Student: The target is an ankyrin repeat domain-containing protein from Actinomycetes, possibly just one domain of it, and the binder is a nanobody.

Target: MEHEAAAYEPMTPAHLAVEHGDLRELTRLLDAGADPNEVWSNMTLLVHAIDMEADGATQTGKPLDASCTAVLLAYGADPERPSPDGTIPRLYAFHYRHGLAVRLLEAHIARRHGGTMQNPCPEFPPAEPHR

Starting nanobody: DVQLQESGGGSVQAGGSLTLSCTASGLPDNSNRMGWYRQAPGKERELIATISSGGYTTYKDSVQGRFIITRDNTGDNTKSTVTLQMNRLKPEDTAVYYCNTQIRSRGISTWGQGTRVTVSS

Structure prediction before any mutation:
């Protein structure tokens, strides 16, 4: 069976905005009714944001930025919903040492559960001093 | 262009093992999530395992504990090799196995041609 579209699956506008860190476009789309839990290629917007932010910091050495993650959470992205591939947002953020995202996710989860987070991720160990 | 080349398929008796390999070449960078899907005759293609550029893995419940996905970037950020070690194979694992990669910088994903796995009882 030939699958013309299966060999090539383009990102949605919201996922492109996340990929580019384009907060103006992301908020415009969300204000216009885009689903903050939208999926592309088995990845939710929230997991995509965490991935992009962690990868960007690793590849560039720039400070961690959680702007897309924060915007998505403010617009109602579900902090606990796994991506269809099974990726759990807070565990994914922890894996990449994206501490800002972990803190944001846990705060939003705690708010949903009466102000206390069950089973929070452990604190990251301090980075080794540069010598 | 990105090229995906799968290998390692074949026939094996139930309880046996196989190793699938997928080499993605021509990648614009090494930050791409890769995964394995499978499609049995008459069924929908299903995602069975993924691995992120930093080694975060996911598995479908039916393969958890039997399949192991690993990744090796061969020192050139235009290539990645992903391996699926399949252990304790069952007849229900019989399918064509496909490699997939996201190419986030181009806003797309793409597929390999597939490699057949047959598990006889």
């Amino acid at each position: 069976m030939e699958h013309e579209a299966a060999a090539y699956e383009p990102m949605t506008p919201a996922h492109l905005a996340v990929e580019h860190g384009d907060l103006r476009e992301l908020t415009r789309l969300l204000d216009a009714g885009a689903d903050p839990n939208e999926v592309w290629s088995n990845m939710t917007l929230l997991v995509h944001a965490i991935d992009m932010e962690a990868d960007g910091a690793t590849q560039t050495g720039k400070p961690l930025d959680a702007s897309c993650t924060a915007v998505l959470l403010a617009y109602g992205a579900d902090p606990e919903r796994p991506s269809p591939d099974g990726t759990i947002p807070r565990l994914y953020a922890f894996h990449y040492r994206h501490g800002l995202a972990v803190r944001l996710l846990e705060a939003h989860i705690a708010r949903r559960h009466g102000g206390t987070m069950q089973n929070p991720c452990p604190e990251f160990p301090p980075a080794e001093p540069h010598r | 262009d990105v090229q995906l080349q799968e290998s390692g398929g074949g026939s094996v008796q139930a309880g046996g093992s196989l190793t699938l390999s997928c080499t993605a070449s021509g990648l614009p960078d090494n930050s791409n999530r890769m995964g394995w899907y499978r499609q049995a005759p008459g069924k929908e293609r299903e995602l069975i395992a993924t691995i992120s550029s930093g080694g975060y893995t996911t598995y479908k419940d039916s393969v958890q504990g039997r399949f192991i996905i690993t990744r090796d970037n061969t020192g050139d950020n235009t290539k990645s090799t992903v391996t699926l070690q399949m252990n304790r194979l069952k007849p229900e694992d019989t399918a064509v196995y496909y490699c997939n990669t996201q190419i986030r910088s181009r806003g797309i994903s793409t597929w390999g041609q597939g490699t057949r796995v047959t598990v006889s009882s």

What does the site look like?

Tutor: Numbering each chain sequentially, without an antibody scheme, the target offers an N-terminal stretch around Tyr8 and Glu9, a loop from Trp40 to Met43, the acids Glu19, Asp51, Asp55 and Asp85, and the helical aromatics Tyr92, His95 and Tyr96. All structures and outcomes here are model predictions, untested by experiment.

Student: The first trial is Arg33Met/Gly54Ala. What do those binder residues touch?

Tutor: Arg33 in CDR1 forms a salt bridge with target Asp85 and a hydrogen bond to Tyr92, while the backbone of Gly54 in CDR2 bonds to target His95 and Tyr96. The pair underperforms the start badly in silico. No reliable pose emerges; losing the charge or crowding the backbone could each be responsible.

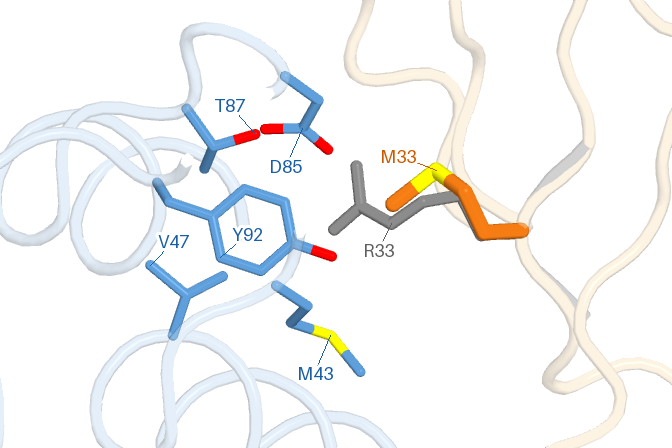
Arg33Met overlaid on the earlier pose near Asp85 and Tyr92, with the old side chain gray, the new one orange and target residues blue. Dashes in these pictures mark polar contacts in a single prediction; the description keeps to bonds found in a majority of the models.

Student: What about Gln102Phe/Ile108Met, in CDR3?

Tutor: Gln102 rests against target Trp40 and Ser41, hydrogen-bonding to the serine, and Ile108 lies on target Tyr8 and Pro10. The calculation disfavors this variant. Phe102 meets Trp40 and Met43 but cannot make the hydrogen bond, and Met108 keeps only Tyr8. The lost polar contact may matter, so we keep the start.

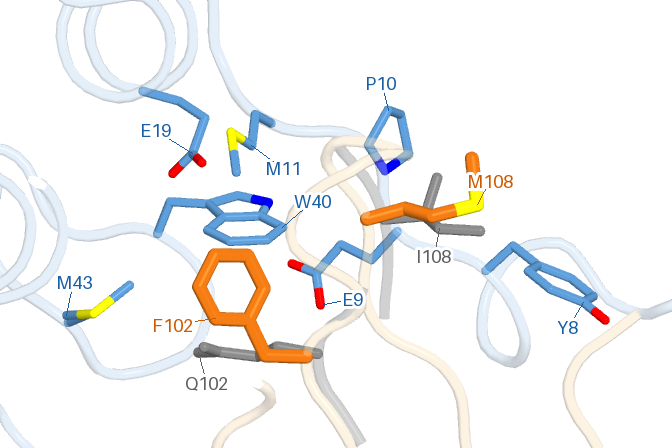
Gln102Phe/Ile108Met with target Tyr8, Pro10, Trp40 and Met43.

Student: And Ser52Met/Arg104Tyr?

Tutor: Ser52 in CDR2 touches target Tyr92 and hydrogen-bonds to Tyr96; Arg104 in CDR3 bridges target Glu19 and Asp51. The result is strongly disfavored. The model cannot place the binder with confidence, plausibly because tyrosine cannot form those salt bridges and methionine lacks serine's hydroxyl.

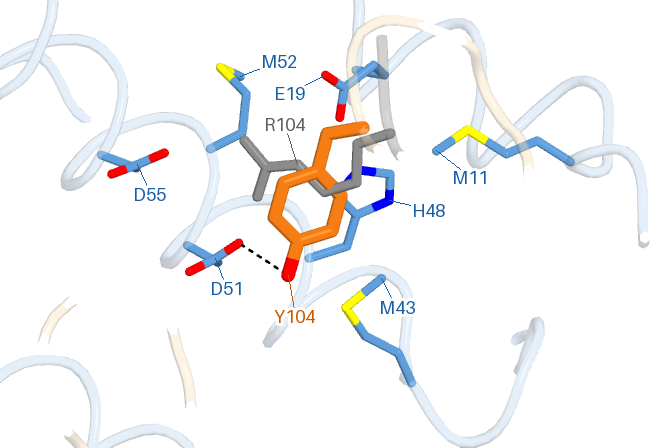
Arg104Tyr with target Glu19, Asp51 and Asp55.

Student: How does Ser31Asn/Arg104Glu fare?

Tutor: Ser31 in CDR1 only grazes target Asp55 and Gln59, while Arg104 holds its two salt bridges. This variant also underperforms by a wide margin, with no dependable pose. Glutamate among the target's acids would probably be repelled, though Asn31 is not tested separately.

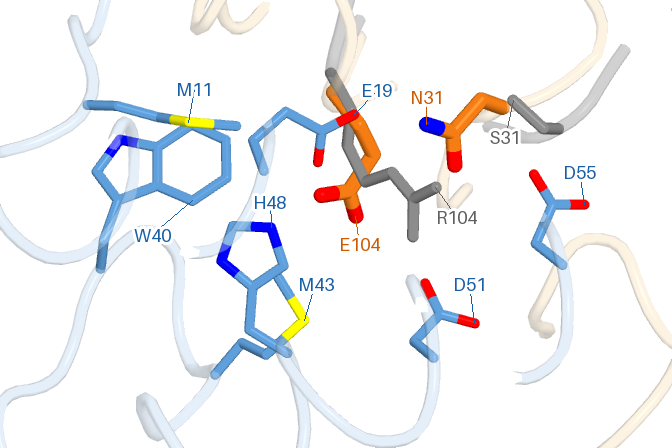
Ser31Asn/Arg104Glu overlaid on the earlier pose, with target Glu19, Asp51 and Asp55.

Student: What happens with Asn100Glu/Ile108Tyr?

Tutor: Asn100 in CDR3 has no persistent contact, and Ile108 covers target Tyr8 and Pro10. Together the replacements outperform the start in silico and become the running best. Glu100 hydrogen-bonds to target Ser41, as does binder Ser109. Tyr108 lies against target Tyr8, joined by binder Trp111. Aromatic packing may suit this stretch, but the credit cannot be divided.

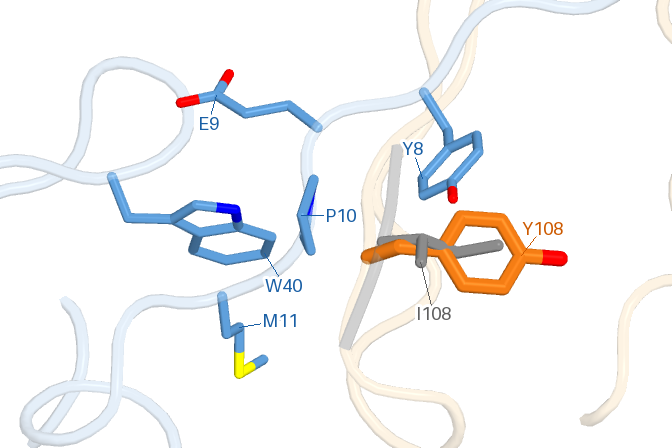
Ile108Tyr with target Tyr8, Glu9 and Pro10.

Student: Next is Ser53Val/Tyr56Leu, in CDR2.

Tutor: Ser53 brushes target Tyr96, and Tyr56 sits against target Thr87, Tyr92 and His95. The calculation heavily disfavors the pair relative to the running best. Val53 finds no lasting partner, and Leu56 touches Tyr92, His95 and Tyr96. Binder Ser52, Gly54 and Thr58 each lose a contact, suggesting the loop fits less well.

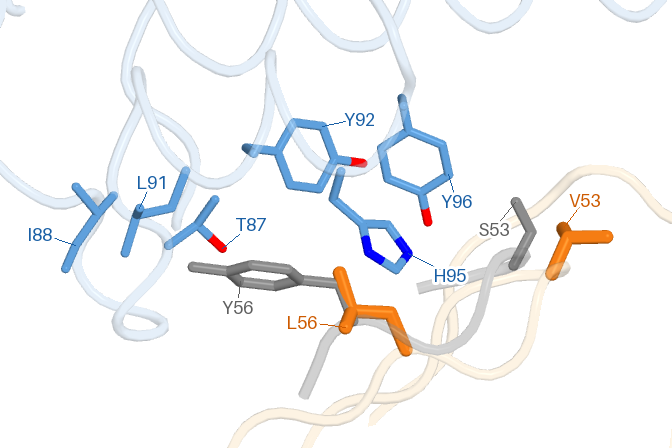
Ser53Val/Tyr56Leu with target Thr87, Tyr92, His95 and Tyr96.

Student: What of Pro28Glu/Ser31Arg, in CDR1?

Tutor: Pro28 has no regular partner, and Ser31 just reaches target Asp55 and Gln59. This pair is favored, and both replacements join the running best. Glu28 still has no partner, but Arg31 forms salt bridges with target Glu19 and Asp55, while binder Arg104 gives up one to Asp55. Another positive charge at this acidic patch is the likely benefit, though Glu28 might act indirectly.

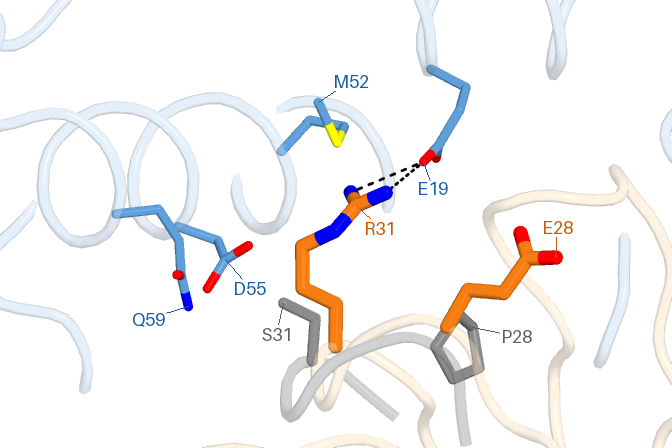
Pro28Glu/Ser31Arg with target Glu19, Asp55 and Gln59.

Student: And Tyr56Phe/Ser109Asp?

Tutor: Tyr56 contacts target Thr87, Tyr92 and His95, and Ser109 in CDR3 pairs backbone to backbone with target Glu9. In silico, the variant underperforms severely. Its pose is too uncertain to read. Aspartate beside Glu9 may be repelled, or the tyrosine's hydroxyl may be missed.

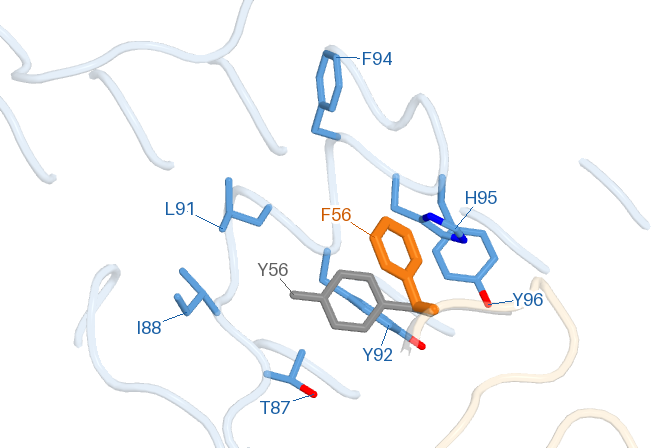
Tyr56Phe overlaid on the earlier pose, with target Thr87, Tyr92 and His95.

Student: How about Arg33Lys/Thr110Lys?

Tutor: Arg33 now touches target Met43 and Thr87 besides bridging Asp85, and Thr110 in CDR3 bonds to the backbone of target Ala7. The calculation rates this about level, so the running best stands. Lys33 keeps the salt bridge and bonds to target Asn42, while Lys110 only skims Ala7 and Tyr8. Positive charge may be the main need at binder position 33.

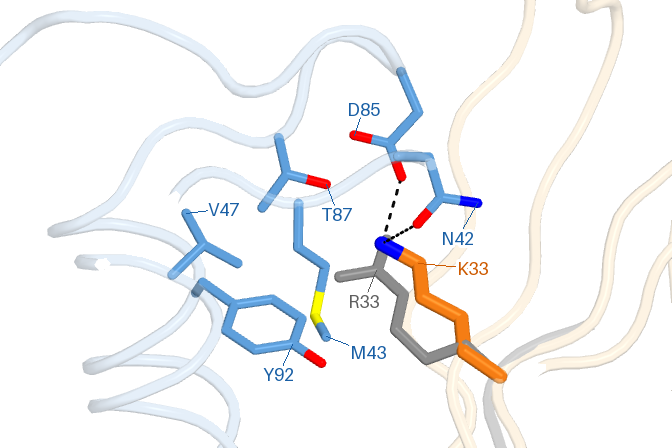
Arg33Lys with target Asn42, Met43 and Asp85.

Student: What does Ser52Met/Arg104Ile do?

Tutor: Ser52 bonds to target Tyr96, and Arg104 bridges target Glu19 and Asp51 and leans on Trp40. The pair underperforms in silico. The pose shifts, with Met52 keeping only Tyr92 and Ile104 meeting Met43. Binder Arg31 picks up Asp51, but that apparently does not make up for the lost polar contacts.

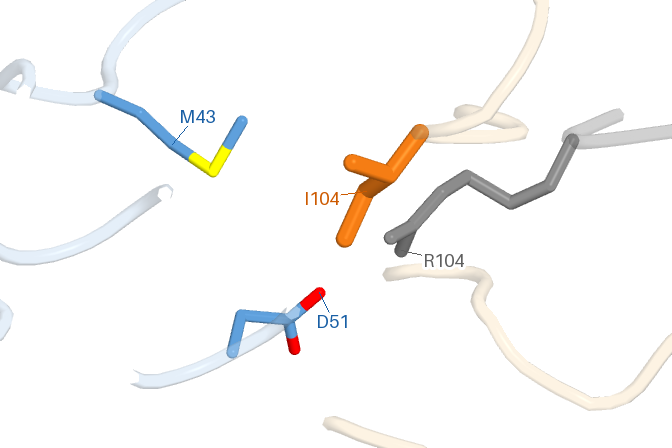
Arg104Ile, with the old binder overlaid on the new pose, beside target Met43 and Asp51.

Student: And Ser53Gly/Glu100Asn, which restores the original asparagine?

Tutor: Ser53 makes glancing contact with target Tyr96; Glu100 bonds to target Ser41 but sits near the like-charged Glu9. The calculation favors this variant, making it the running best. Gly53 and Asn100 hardly touch the target, yet binder Ser109 and Trp111 gain hydrogen bonds to Glu9. Relieved repulsion may explain this, or glycine may ease the CDR2 turn. So Glu100 may not have driven the earlier gain.

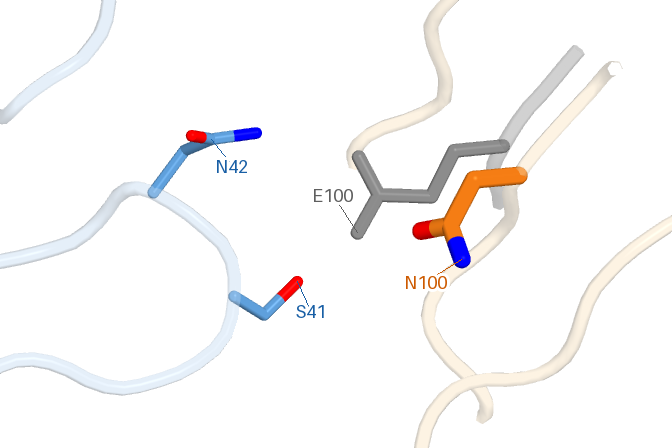
Glu100Asn with target Ser41 and Asn42.

Student: What about Arg33Asn/Arg106Leu?

Tutor: Arg33 engages target Met43, Asp85 and Tyr92, whereas Arg106 in CDR3 has no stable contact. This one is sharply disfavored. Asn33 scarcely reaches Met43 and Tyr92, and Leu106 finds no partner. The missing Asp85 bridge is the likeliest cause, consistent with lysine being tolerated earlier.

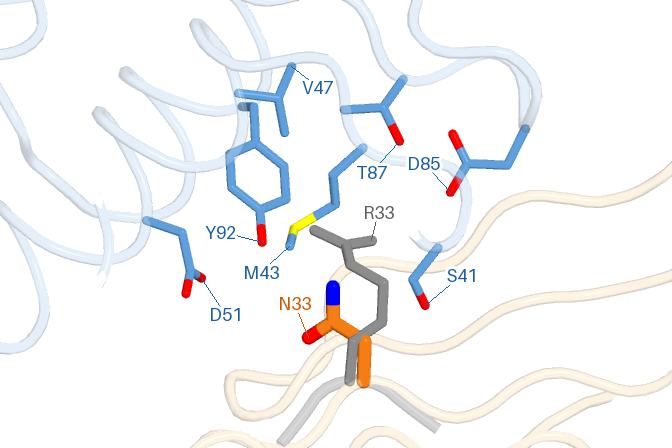
Arg33Asn with target Met43, Asp85 and Tyr92.

Student: How does Gln102Glu/Arg104Lys compare?

Tutor: Gln102 touches target Trp40 and bonds to Ser41's side chain and backbone; Arg104 spans target Glu19 and Asp51. The pair greatly underperforms in silico. Glu102 loses the backbone bond, and Lys104 touches Met11 and bridges only Asp51. Binder Arg31 also loses Glu19. Arginine's broad guanidinium may be needed to span both acids, though Glu102's added negative charge could contribute.

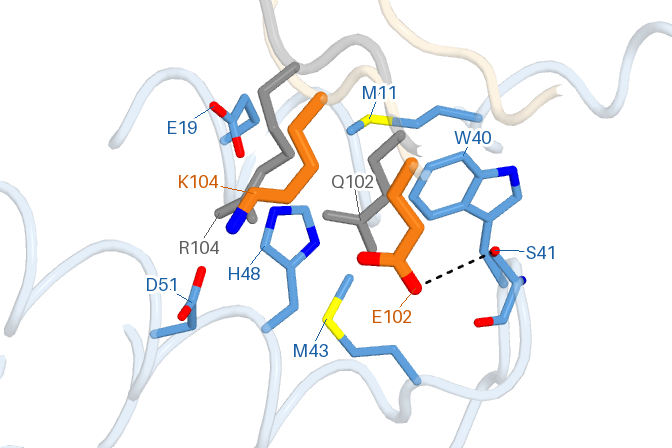
Gln102Glu/Arg104Lys with target Glu19, Trp40, Ser41 and Asp51.

Student: And Tyr56Arg/Ser109Met?

Tutor: Tyr56 lies on target Tyr92 and His95, and Ser109 holds target Glu9 through backbone and side chain. The calculation disfavors these replacements by a long way. No trustworthy pose appears, perhaps because both the ring packing and the serine hydroxyl are gone.

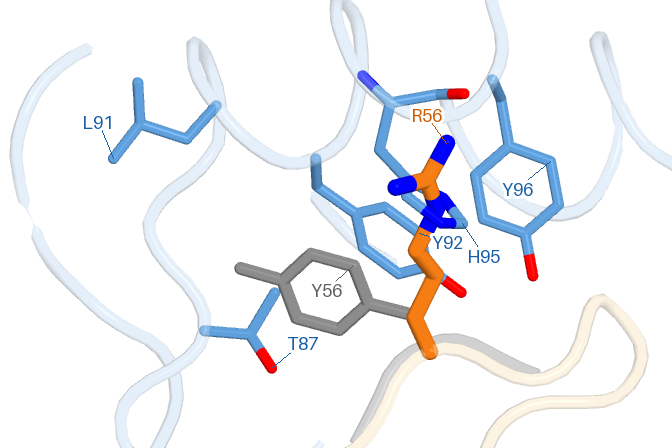
Tyr56Arg overlaid on the earlier pose, with target Tyr92 and His95.

Student: What happens with Arg31Asp/Ser109Glu?

Tutor: Arg31 bridges target Glu19 and rests on Asp55 and Gln59, while Ser109 bonds to target Glu9. The variant underperforms in silico. Asp31 sits near the like-charged Asp55, a probable penalty. Glu109 keeps the backbone pairing and reaches target Trp40 and Ser41, but the side-chain bond to Glu9 disappears, as does binder Trp111's.

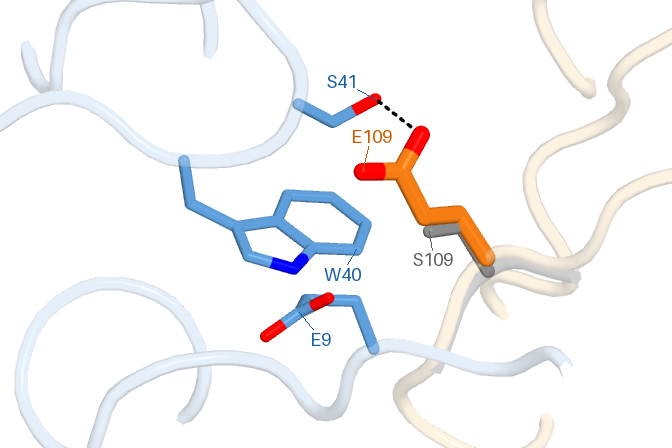
Ser109Glu with target Glu9, Trp40 and Ser41.

Student: Which design is best overall?

Tutor: The one carrying Pro28Glu/Ser31Arg/Ser53Gly/Ile108Tyr. It far outperforms the start in silico, with a confidently predicted interface.

Final nanobody: DVQLQESGGGSVQAGGSLTLSCTASGLEDNRNRMGWYRQAPGKERELIATISGGGYTTYKDSVQGRFIITRDNTGDNTKSTVTLQMNRLKPEDTAVYYCNTQIRSRGYSTWGQGTRVTVSS

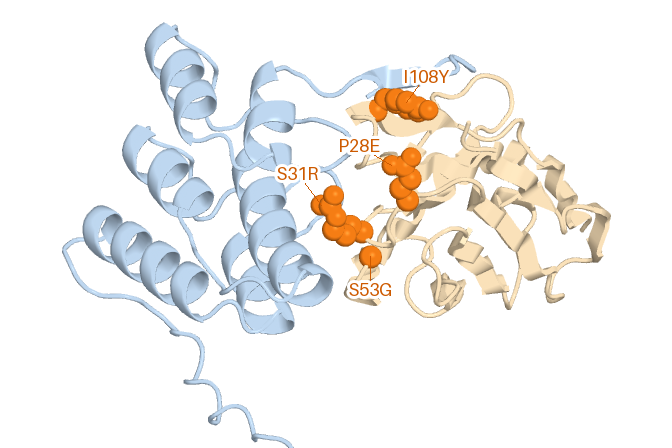
The final complex, with the target pale blue, the binder pale orange and side chains differing from the start as orange spheres.

Student: So what does this target want from a binder?

Tutor: The predictions favor positive charge facing its acids: binder Arg104 across target Glu19 and Asp51, Arg31 near Glu19 and Asp55, and arginine, or possibly lysine, at 33 for Asp85.

Against the target's aromatic helix, they favor binder Tyr56 with small neighbors, Ser52, Gly53 and Gly54. In CDR3, they favor Gln102 bonding to target Ser41, Tyr108 on target Tyr8, and Ser109 paired with target Glu9, supported by framework Trp111.

Because replacements come in pairs, each preference is an inference. Still, the predictions argue against acidic side chains at binder positions 31, 104 and 109, neutral ones at 33 or 104, added bulk at 52 to 54, and giving up Tyr56.